Client: A helical aspartate stands out at this site, a charge among hydrophobic neighbours. It belongs to a DinB-like domain-containing protein from Deinococcus, and the binder is a nanobody.

The target sequence is: MPHLLHFTPAPARTPEVGVLLSVLHEARARTLAHLAERPPDLDRQPAVGHSAGTLLYHVAAIELDWLYAEVRQEPFPDAVQEWFPHDVRDAAGHLSVVTGEPLERHLARLAWVRARLDDTFRDMTLPEFRRARRLEAYDVTPEWVLMHLSLHETHHAGQLALLP

The starting nanobody is: EVQLVESGGGLVQAGGFLRLSCELRGSSIIGQTMAWFRQAPGKEREFVAGMRSTPRYAEFVKGRFTISRDNAKSTVYLQMSSLKPEDTAIYFCARAFSLSVSRSISRYEYWGRGTQVTVSS

Folding the sequences together gives this model.
Amino acid sequence: MPHLLHFTPAPARTPEVGVLLSVLHEARARTLAHLAERPPDLDRQPAVGHSAGTLLYHVAAIELDWLYAEVRQEPFPDAVQEWFPHDVRDAAGHLSVVTGEPLERHLARLAWVRARLDDTFRDMTLPEFRRARRLEAYDVTPEWVLMHLSLHETHHAGQLALLP
Amino acid sequence: EVQLVESGGGLVQAGGFLRLSCELRGSSIIGQTMAWFRQAPGKEREFVAGMRSTPRYAEFVKGRFTISRDNAKSTVYLQMSSLKPEDTAIYFCARAFSLSVSRSISRYEYWGRGTQVTVSS
Repeated sequence: MPHLLHFTPAPARTPEVGVLLSVLHEARARTLAHLAERPPDLDRQPAVGHSAGTLLYHVAAIELDWLYAEVRQEPFPDAVQEWFPHDVRDAAGHLSVVTGEPLERHLARLAWVRARLDDTFRDMTLPEFRRARRLEAYDVTPEWVLMHLSLHETHHAGQLALLP
Repeated sequence: EVQLVESGGGLVQAGGFLRLSCELRGSSIIGQTMAWFRQAPGKEREFVAGMRSTPRYAEFVKGRFTISRDNAKSTVYLQMSSLKPEDTAIYFCARAFSLSVSRSISRYEYWGRGTQVTVSS
């Protein structure tokens, strides 16, 4: 008998939110499985690309940015300074290099942001989920943000998989 | 009530100095990305400088301006030196809901009313 491939939507007030949350949660589960199977040297800078520590910090930072800048449109809580001491990019526009942190710290940062994201979306109504947040350069819906964050993490998980 | 209040503008001779201040009232700047933009008459608002932890500058600054912050006073500063007539503009302070310093005005959601800087030749 072939194995059934399926998924269970994450718990949410709105079923459409639950579906996209489950996709995002699956992307994270794949990232975490890779890290457990092939623990990286977090600080090792490859000849091309970024270290694992830099990539993991970046995944968390982008999730935080989209959550607060686009979905919530609210100031960061003060705890963000402790979790995110580096900017997303340096003065030259490259990803900020992140070194000297153990894997446990990176995982805690990812989880801290994800908890705020899950809390924000859990009780969101369908009209809120599909209401465009208006920005100068574009309009964006929370629905689009969940899709984008899933693709973004999957992209960087591919970069992590290429590291030696 | 959250409010960004700029000060320190004025009239100055070319080659002169000014220090702009921007106080965030009613909230904290801790962990927040702060920036200065400017708008000359008839031109679009353009990025000047910004920082969260590491400063970032527009190309035209070329080392003449320095952004800094004092989290305890909820204040960000722009130290301007070697001022040129083309620096004449209204200077606006802004706060982003982002870890990134962006050149795009759309990434900034709180704006001050601005302070006028006039550099005479």

Consultant: That is the target's Asp65, numbering each chain sequentially rather than by an antibody scheme. All structures and binding outcomes here are computational estimates, and none has been measured. Each mutant is made from, and compared with, the best so far, the working design.

Client: The binder's Pro55, in CDR2, has no steady target contact. Tell me if Pro55Tyr compromises binding.

Consultant: No, predicted binding is intact. The tyrosine finds no lasting partner either, which probably explains the indifference. The starting sequence remains the working design.

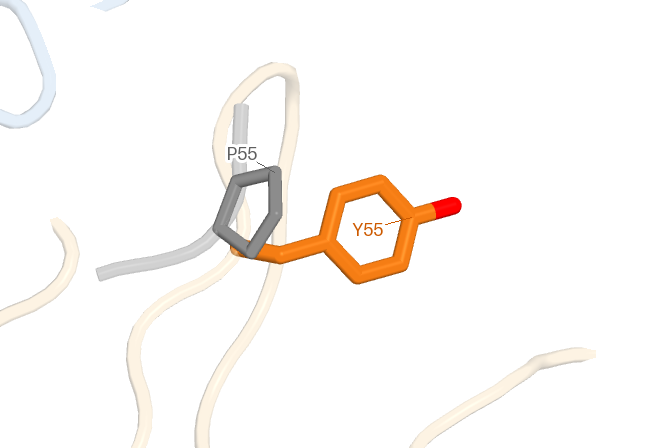
Pro55Tyr, with no target residue near enough to draw; close-ups show the old side chain gray, the new one orange and target residues blue. In every panel, a dashed line is a polar contact in that particular model; the text follows the consensus of the predictions, so the two can differ.

Client: Consider Arg56Phe, where the CDR2 arginine only grazes the target's Ala91. Does it raise, lower or preserve binding?

Consultant: The prediction is that it preserves it. The ring rests against the target's Asp90 and Ala91, but the binder's Arg52 loses its salt bridge to Asp87. The effects may cancel, and Arg56 stays.

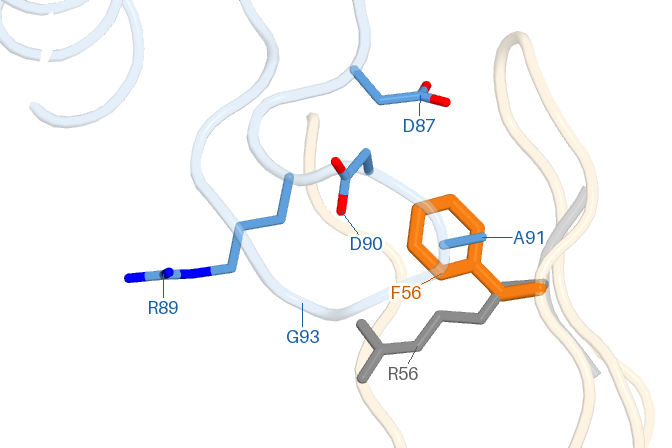
Arg56Phe beside the target's Asp87, Arg89, Asp90 and Ala91.

Client: Thr54 in CDR2 hydrogen-bonds through its backbone to the target's Asp87. Would Thr54Lys bind better or worse?

Consultant: Better, as modelled, and it becomes the working design. The backbone bond persists, and the binder's Arg56 settles against Ala91, though Ser53 loses a hydrogen bond to Asp87. A positive charge may suit this acidic target loop, but the lysine shows no salt bridge.

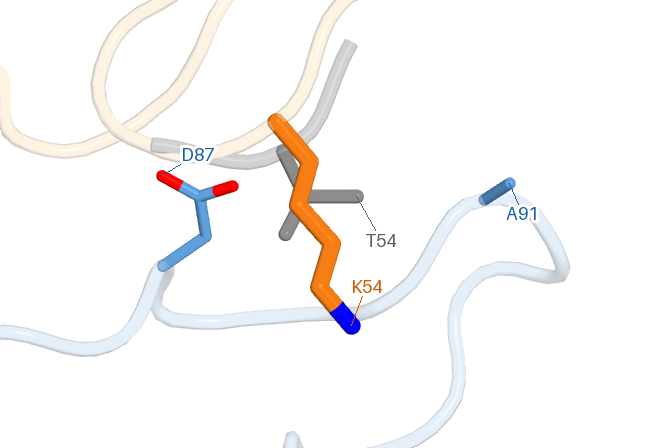
Thr54Lys with the target's Asp87 and Ala91.

Client: Ser53 in CDR2 hydrogen-bonds to the target's Pro85 backbone and Asp87. Leu99 in CDR3 nestles among the target's Ala61, Leu64, Asp65, Phe76, Phe84 and Val88, with a backbone bond to Asp65. Would Ser53Val + Leu99Phe be a step backward?

Consultant: No, a large predicted step forward, and both substitutions join the working design. Val53 gives up the Pro85 bond but lies against His86 and Asp87, keeping its backbone bond to the latter. Phe99 retains the leucine's contacts and also reaches Val80. Fuller hydrophobic packing plausibly outweighs lost polar contacts, including the Arg52 salt bridge, though neither substitution can be credited separately.

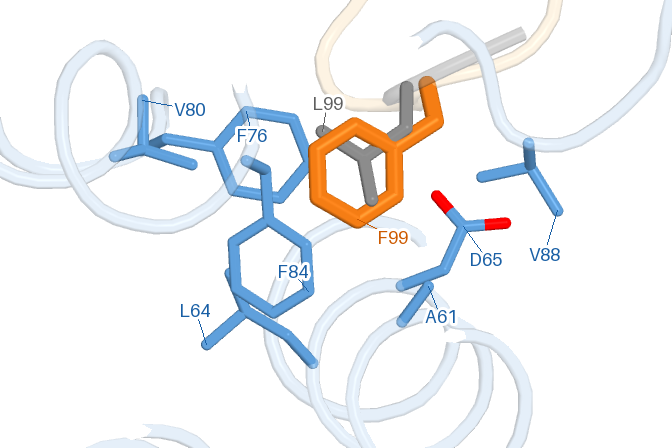
Leu99Phe amid the target's Ala61, Leu64, Asp65, Phe76, Val80, Phe84 and Val88.

Client: Ile30 in CDR1 leans on the target's Asp78 and Gln81, and Arg95 in CDR3 on its Pro75. Does Ile30Ser + Arg95Glu hold on as well as before?

Consultant: Yes, just as well in the model. Both new residues merely brush the target, and the binder's Ser28 loses its hydrogen bond to Asp78. Perhaps in compensation, the binder's Phe97 gains a backbone bond with Ala69 and its Tyr110 meets Pro75. The working design is unchanged.

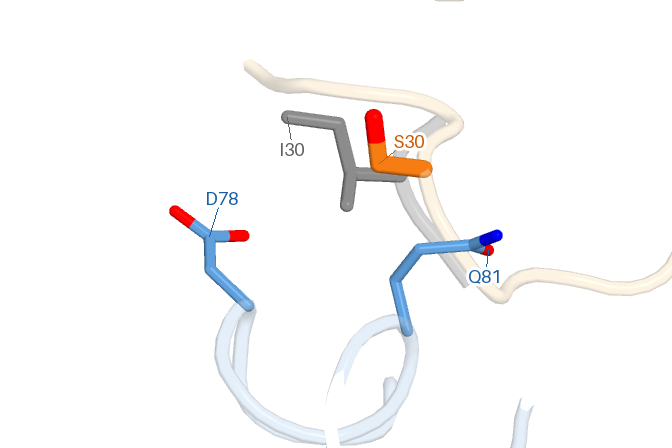
Ile30Ser near the target's Asp78 and Gln81.

Client: Ser106 in CDR3 touches and hydrogen-bonds to the target's Glu136. Give a verdict on Ile30Ser + Arg95Glu + Ser106Arg: tighter, looser or the same?

Consultant: The same, by prediction, so it is not adopted. Ser30 and Glu95 behave much as before. Arg106 lies against Glu136 without a hydrogen bond or salt bridge, so the opposite charges apparently add little.

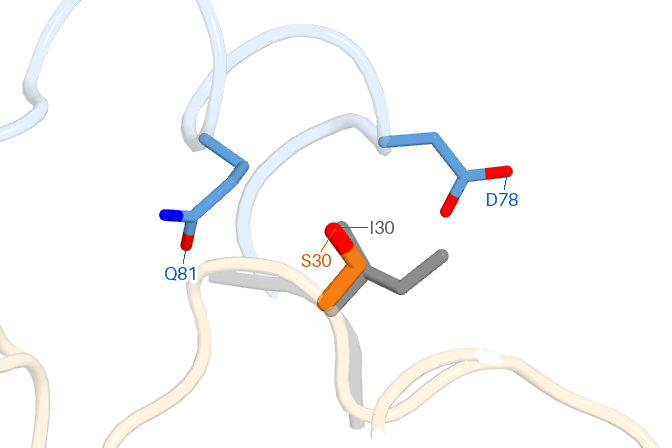
Ile30Ser in the mutant with Arg95Glu + Ser106Arg, beside the target's Asp78 and Gln81.

Client: Ile105 in CDR3 has no stable partner on the target. Tell me if Ile30Ser + Ile105Pro compromises binding.

Consultant: It is not expected to, nor does it displace the working design. Pro105 also stays clear of the target. Ser30 makes only glancing contact, and the binder's Gln32 stops packing against Pro75 and Phe76, suggesting some slack around CDR1.

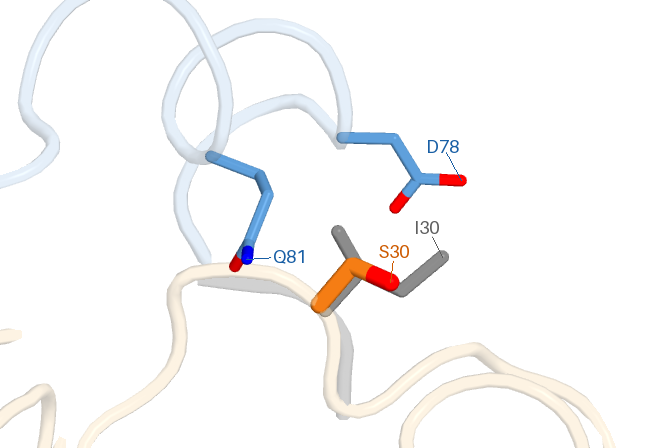
Ile30Ser in the mutant with Ile105Pro, beside the target's Asp78 and Gln81.

Client: Consider Ile30Ser + Ile105Pro + Glu109His, where Glu109 in CDR3 also lacks steady target contact. Is binding raised, lowered or preserved?

Consultant: Preserved, as computed. Ser30 rests on the target's Gln81, while Pro105 and His109 engage nothing consistently, so the interface probably changes too little to matter. None is carried forward from this mutant.

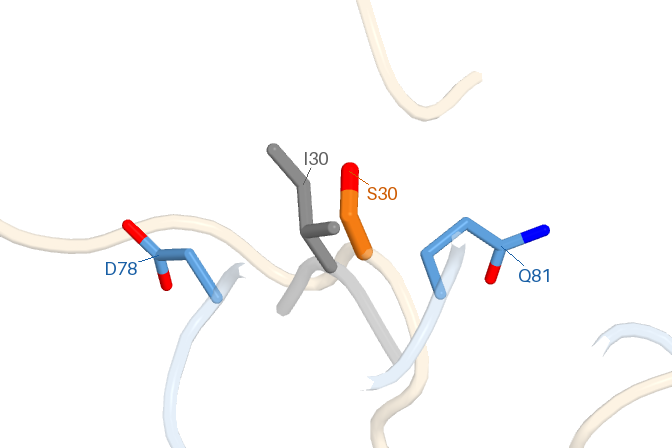
Ile30Ser in the mutant with Ile105Pro + Glu109His, beside the target's Asp78 and Gln81.

Client: In CDR3, Ser98 hydrogen-bonds to the target's Asp65, and Ser104 to its Glu136. Would Ile30Leu + Ser98Ala + Ser104Gly bind better or worse than the working design?

Consultant: Worse, the predictions say, and it is dropped. Leu30 keeps the isoleucine's contacts with Asp78 and Gln81, but Ala98 and Gly104 have no hydroxyl to offer the carboxylates. Those lost bonds are the likely cost, though this mutant cannot apportion it.

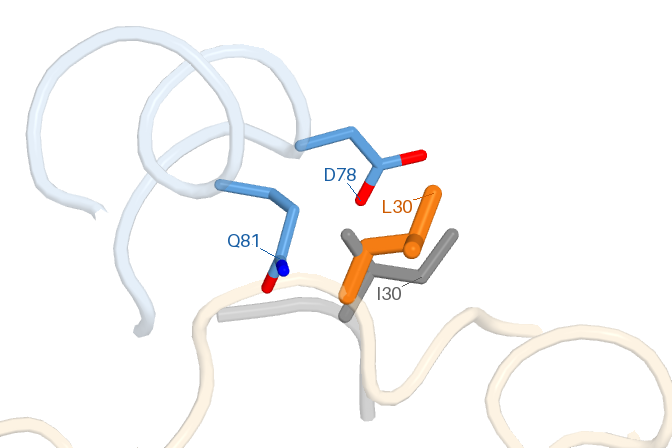
Ile30Leu next to the target's Asp78 and Gln81.

Client: Would Ser106Arg alone, replacing that serine bonded to the target's Glu136, be a step backward?

Consultant: No, in the model it is more like standing still. The arginine again keeps the contact without the hydrogen bond, which therefore seems dispensable. Ser106 stays.

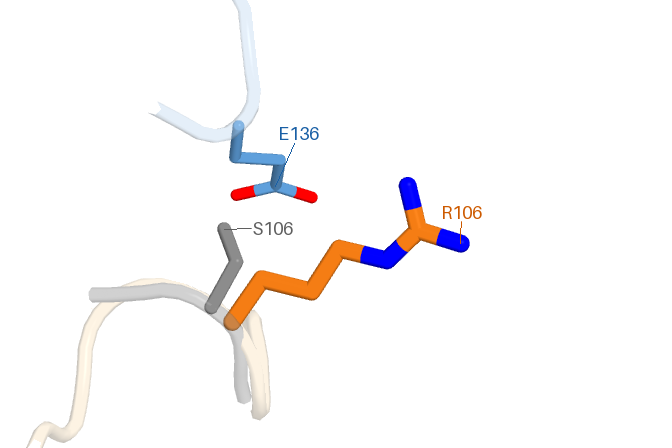
Ser106Arg with the target's Glu136.

Client: Gly31 in CDR1 makes a backbone hydrogen bond to the target's Gln81, and Phe99 fills the hydrophobic pocket beside Asp65. Does Gly31Tyr + Phe99Tyr hold on as well?

Consultant: No, predicted binding is far weaker, and the mutant is discarded. It yields no reliable bound structure, so its contacts are unknown. A ring replacing glycine may crowd the target, or a hydroxyl may suit the nonpolar pocket poorly; either or both could be responsible.

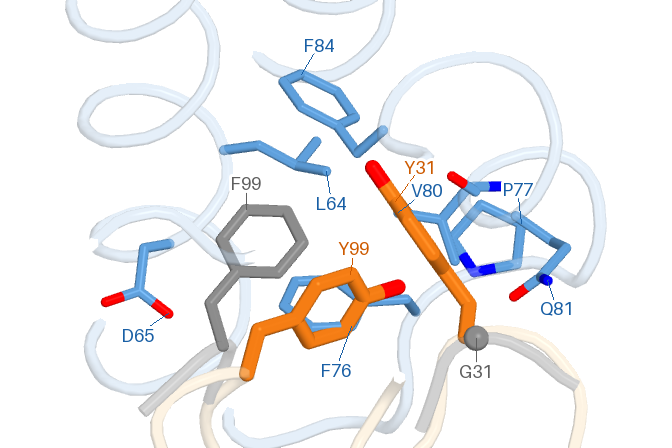
Gly31Tyr + Phe99Tyr laid onto the earlier design's pose, with the target's Leu64, Asp65, Phe76, Val80, Gln81 and Phe84.

Client: Give a verdict on Arg95Glu alone, replacing the arginine that rests on the target's Pro75.

Consultant: The same computed binding, so Arg95 remains. The glutamate scarcely reaches Pro75, while the binder's Phe97 again gains its backbone bond with Ala69. That exchange appears roughly even, despite the charge reversal.

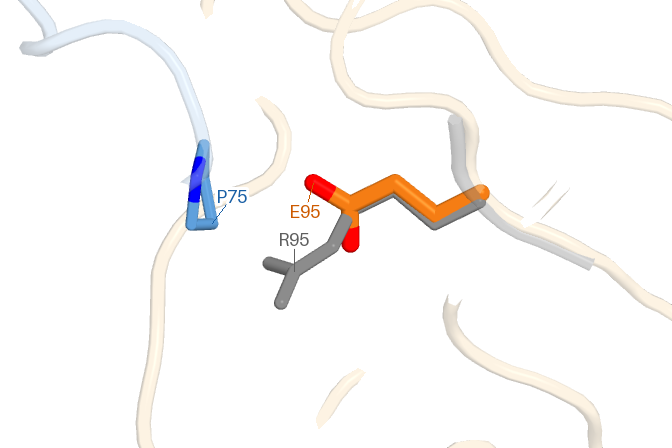
Arg95Glu beside the target's Pro75.

Client: Tell me if Ser104His, at the other serine bonded to the target's Glu136, compromises binding.

Consultant: No, modelled binding holds level, and the serine stays. Histidine only skims Glu136 and loses the hydrogen bond, so that bond probably contributes little.

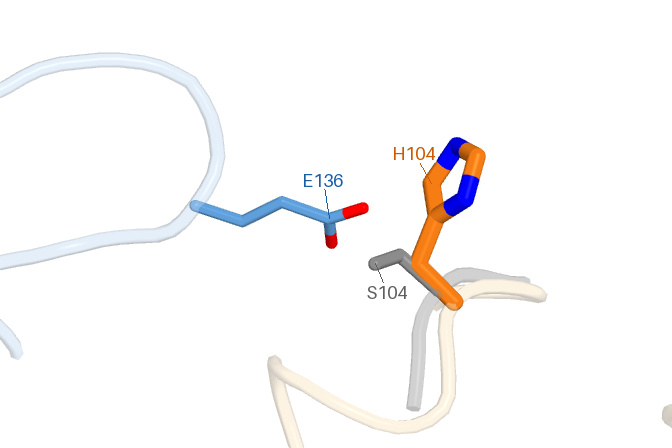
Ser104His near the target's Glu136.

Client: Consider Ser98Asn, at the serine bonded to the target's Asp65. Does it raise, lower or preserve binding?

Consultant: It lowers predicted binding and is set aside. Asparagine loosely touches Asp65, Ala69 and Phe76 without forming the hydrogen bond. Alanine lost that bond too, suggesting that the position needs serine's short hydroxyl and that polarity alone is insufficient.

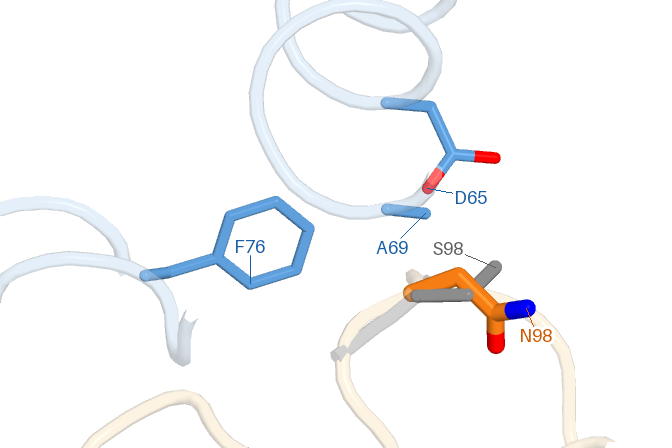
Ser98Asn among the target's Asp65, Ala69 and Phe76.

Client: Would Gly31Val, replacing the glycine whose backbone bonds to the target's Gln81, bind better or worse?

Consultant: Worse, by prediction, so glycine stays. Valine presses against the target's Phe76, Asp78, Val80 and Gln81, but the backbone bond disappears, as does the bond from the binder's Ser28 to Asp78. Added bulk probably disturbs a close approach, which would also fit the Gly31Tyr-containing mutant.

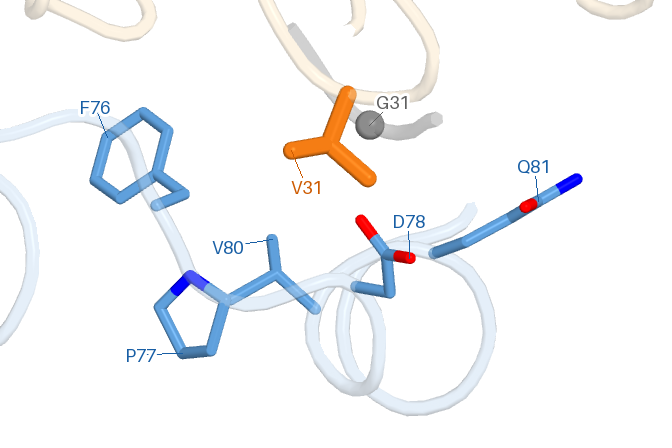
Gly31Val against the target's Phe76, Asp78, Val80 and Gln81.

Client: Ile30 still contacts the target's Asp78 and Gln81, Arg95 its Pro75, and Glu109 nothing steadily. Would Ile30Ser + Arg95Glu + Glu109His be a step backward?

Consultant: No, a predicted step forward, and all three are kept. Ser30 and Glu95 touch lightly, while the binder's Phe97 bonds to Ala69 and Tyr110 meets Pro75, just as in the neutral Ile30Ser + Arg95Glu mutant. Glu109His is the difference, yet it has no steady contact and brought no gain alongside Ile30Ser + Ile105Pro. The contacts do not explain this improvement.

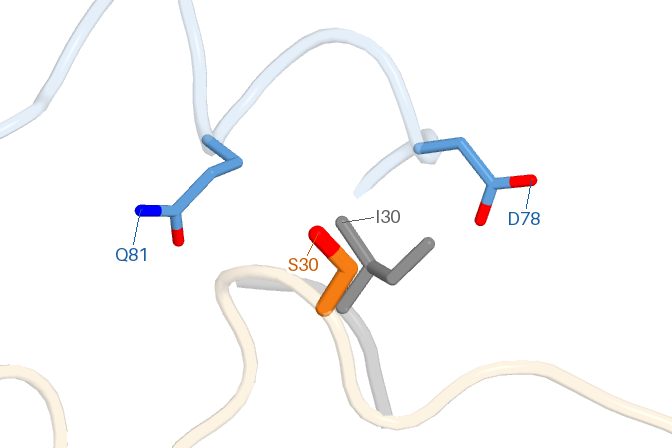
Ile30Ser in the mutant with Arg95Glu + Glu109His, beside the target's Asp78 and Gln81.

Client: Which design is best overall?

Consultant: That one, combining Ile30Ser + Ser53Val + Thr54Lys + Arg95Glu + Leu99Phe + Glu109His. It has a confidently modelled interface and is predicted to bind far better than the start.

Its sequence is: EVQLVESGGGLVQAGGFLRLSCELRGSSISGQTMAWFRQAPGKEREFVAGMRVKPRYAEFVKGRFTISRDNAKSTVYLQMSSLKPEDTAIYFCAEAFSFSVSRSISRYHYWGRGTQVTVSS

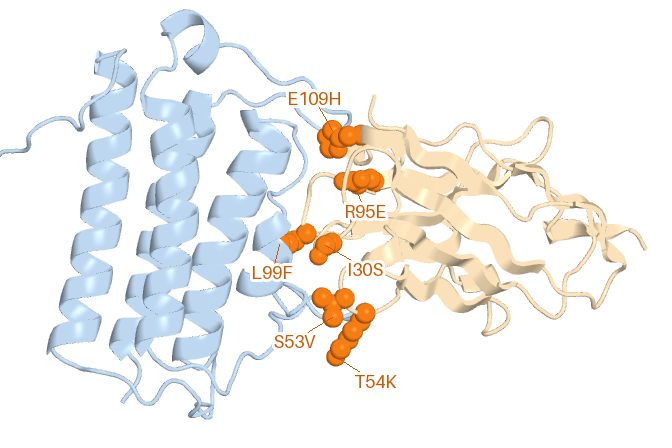
The whole final complex, target pale blue and binder pale orange, with side chains that differ from the start as orange spheres.

Client: What does this target want from a binder?

Consultant: The predictions favor a CDR3 that serves both Asp65 and its hydrophobic surroundings: serine at binder position 98 to bond to the carboxylate, and a large nonpolar residue such as phenylalanine at 99. In CDR2 they favor Val53 and Lys54, with backbones bonded to the target's Asp87, and in CDR1 a glycine at 31 against Gln81. The binder's Gln32, Arg52, Phe97 and Arg107 also contact the target, but no mutant replaces them.

Binder positions 30, 55, 56, 95 and 104 to 106 look tolerant, and His109 helps only in combination. The predictions argue against adding bulk at 31 or giving up the hydroxyl at 98, and tyrosine at 99 remains suspect, though it appears only alongside Gly31Tyr.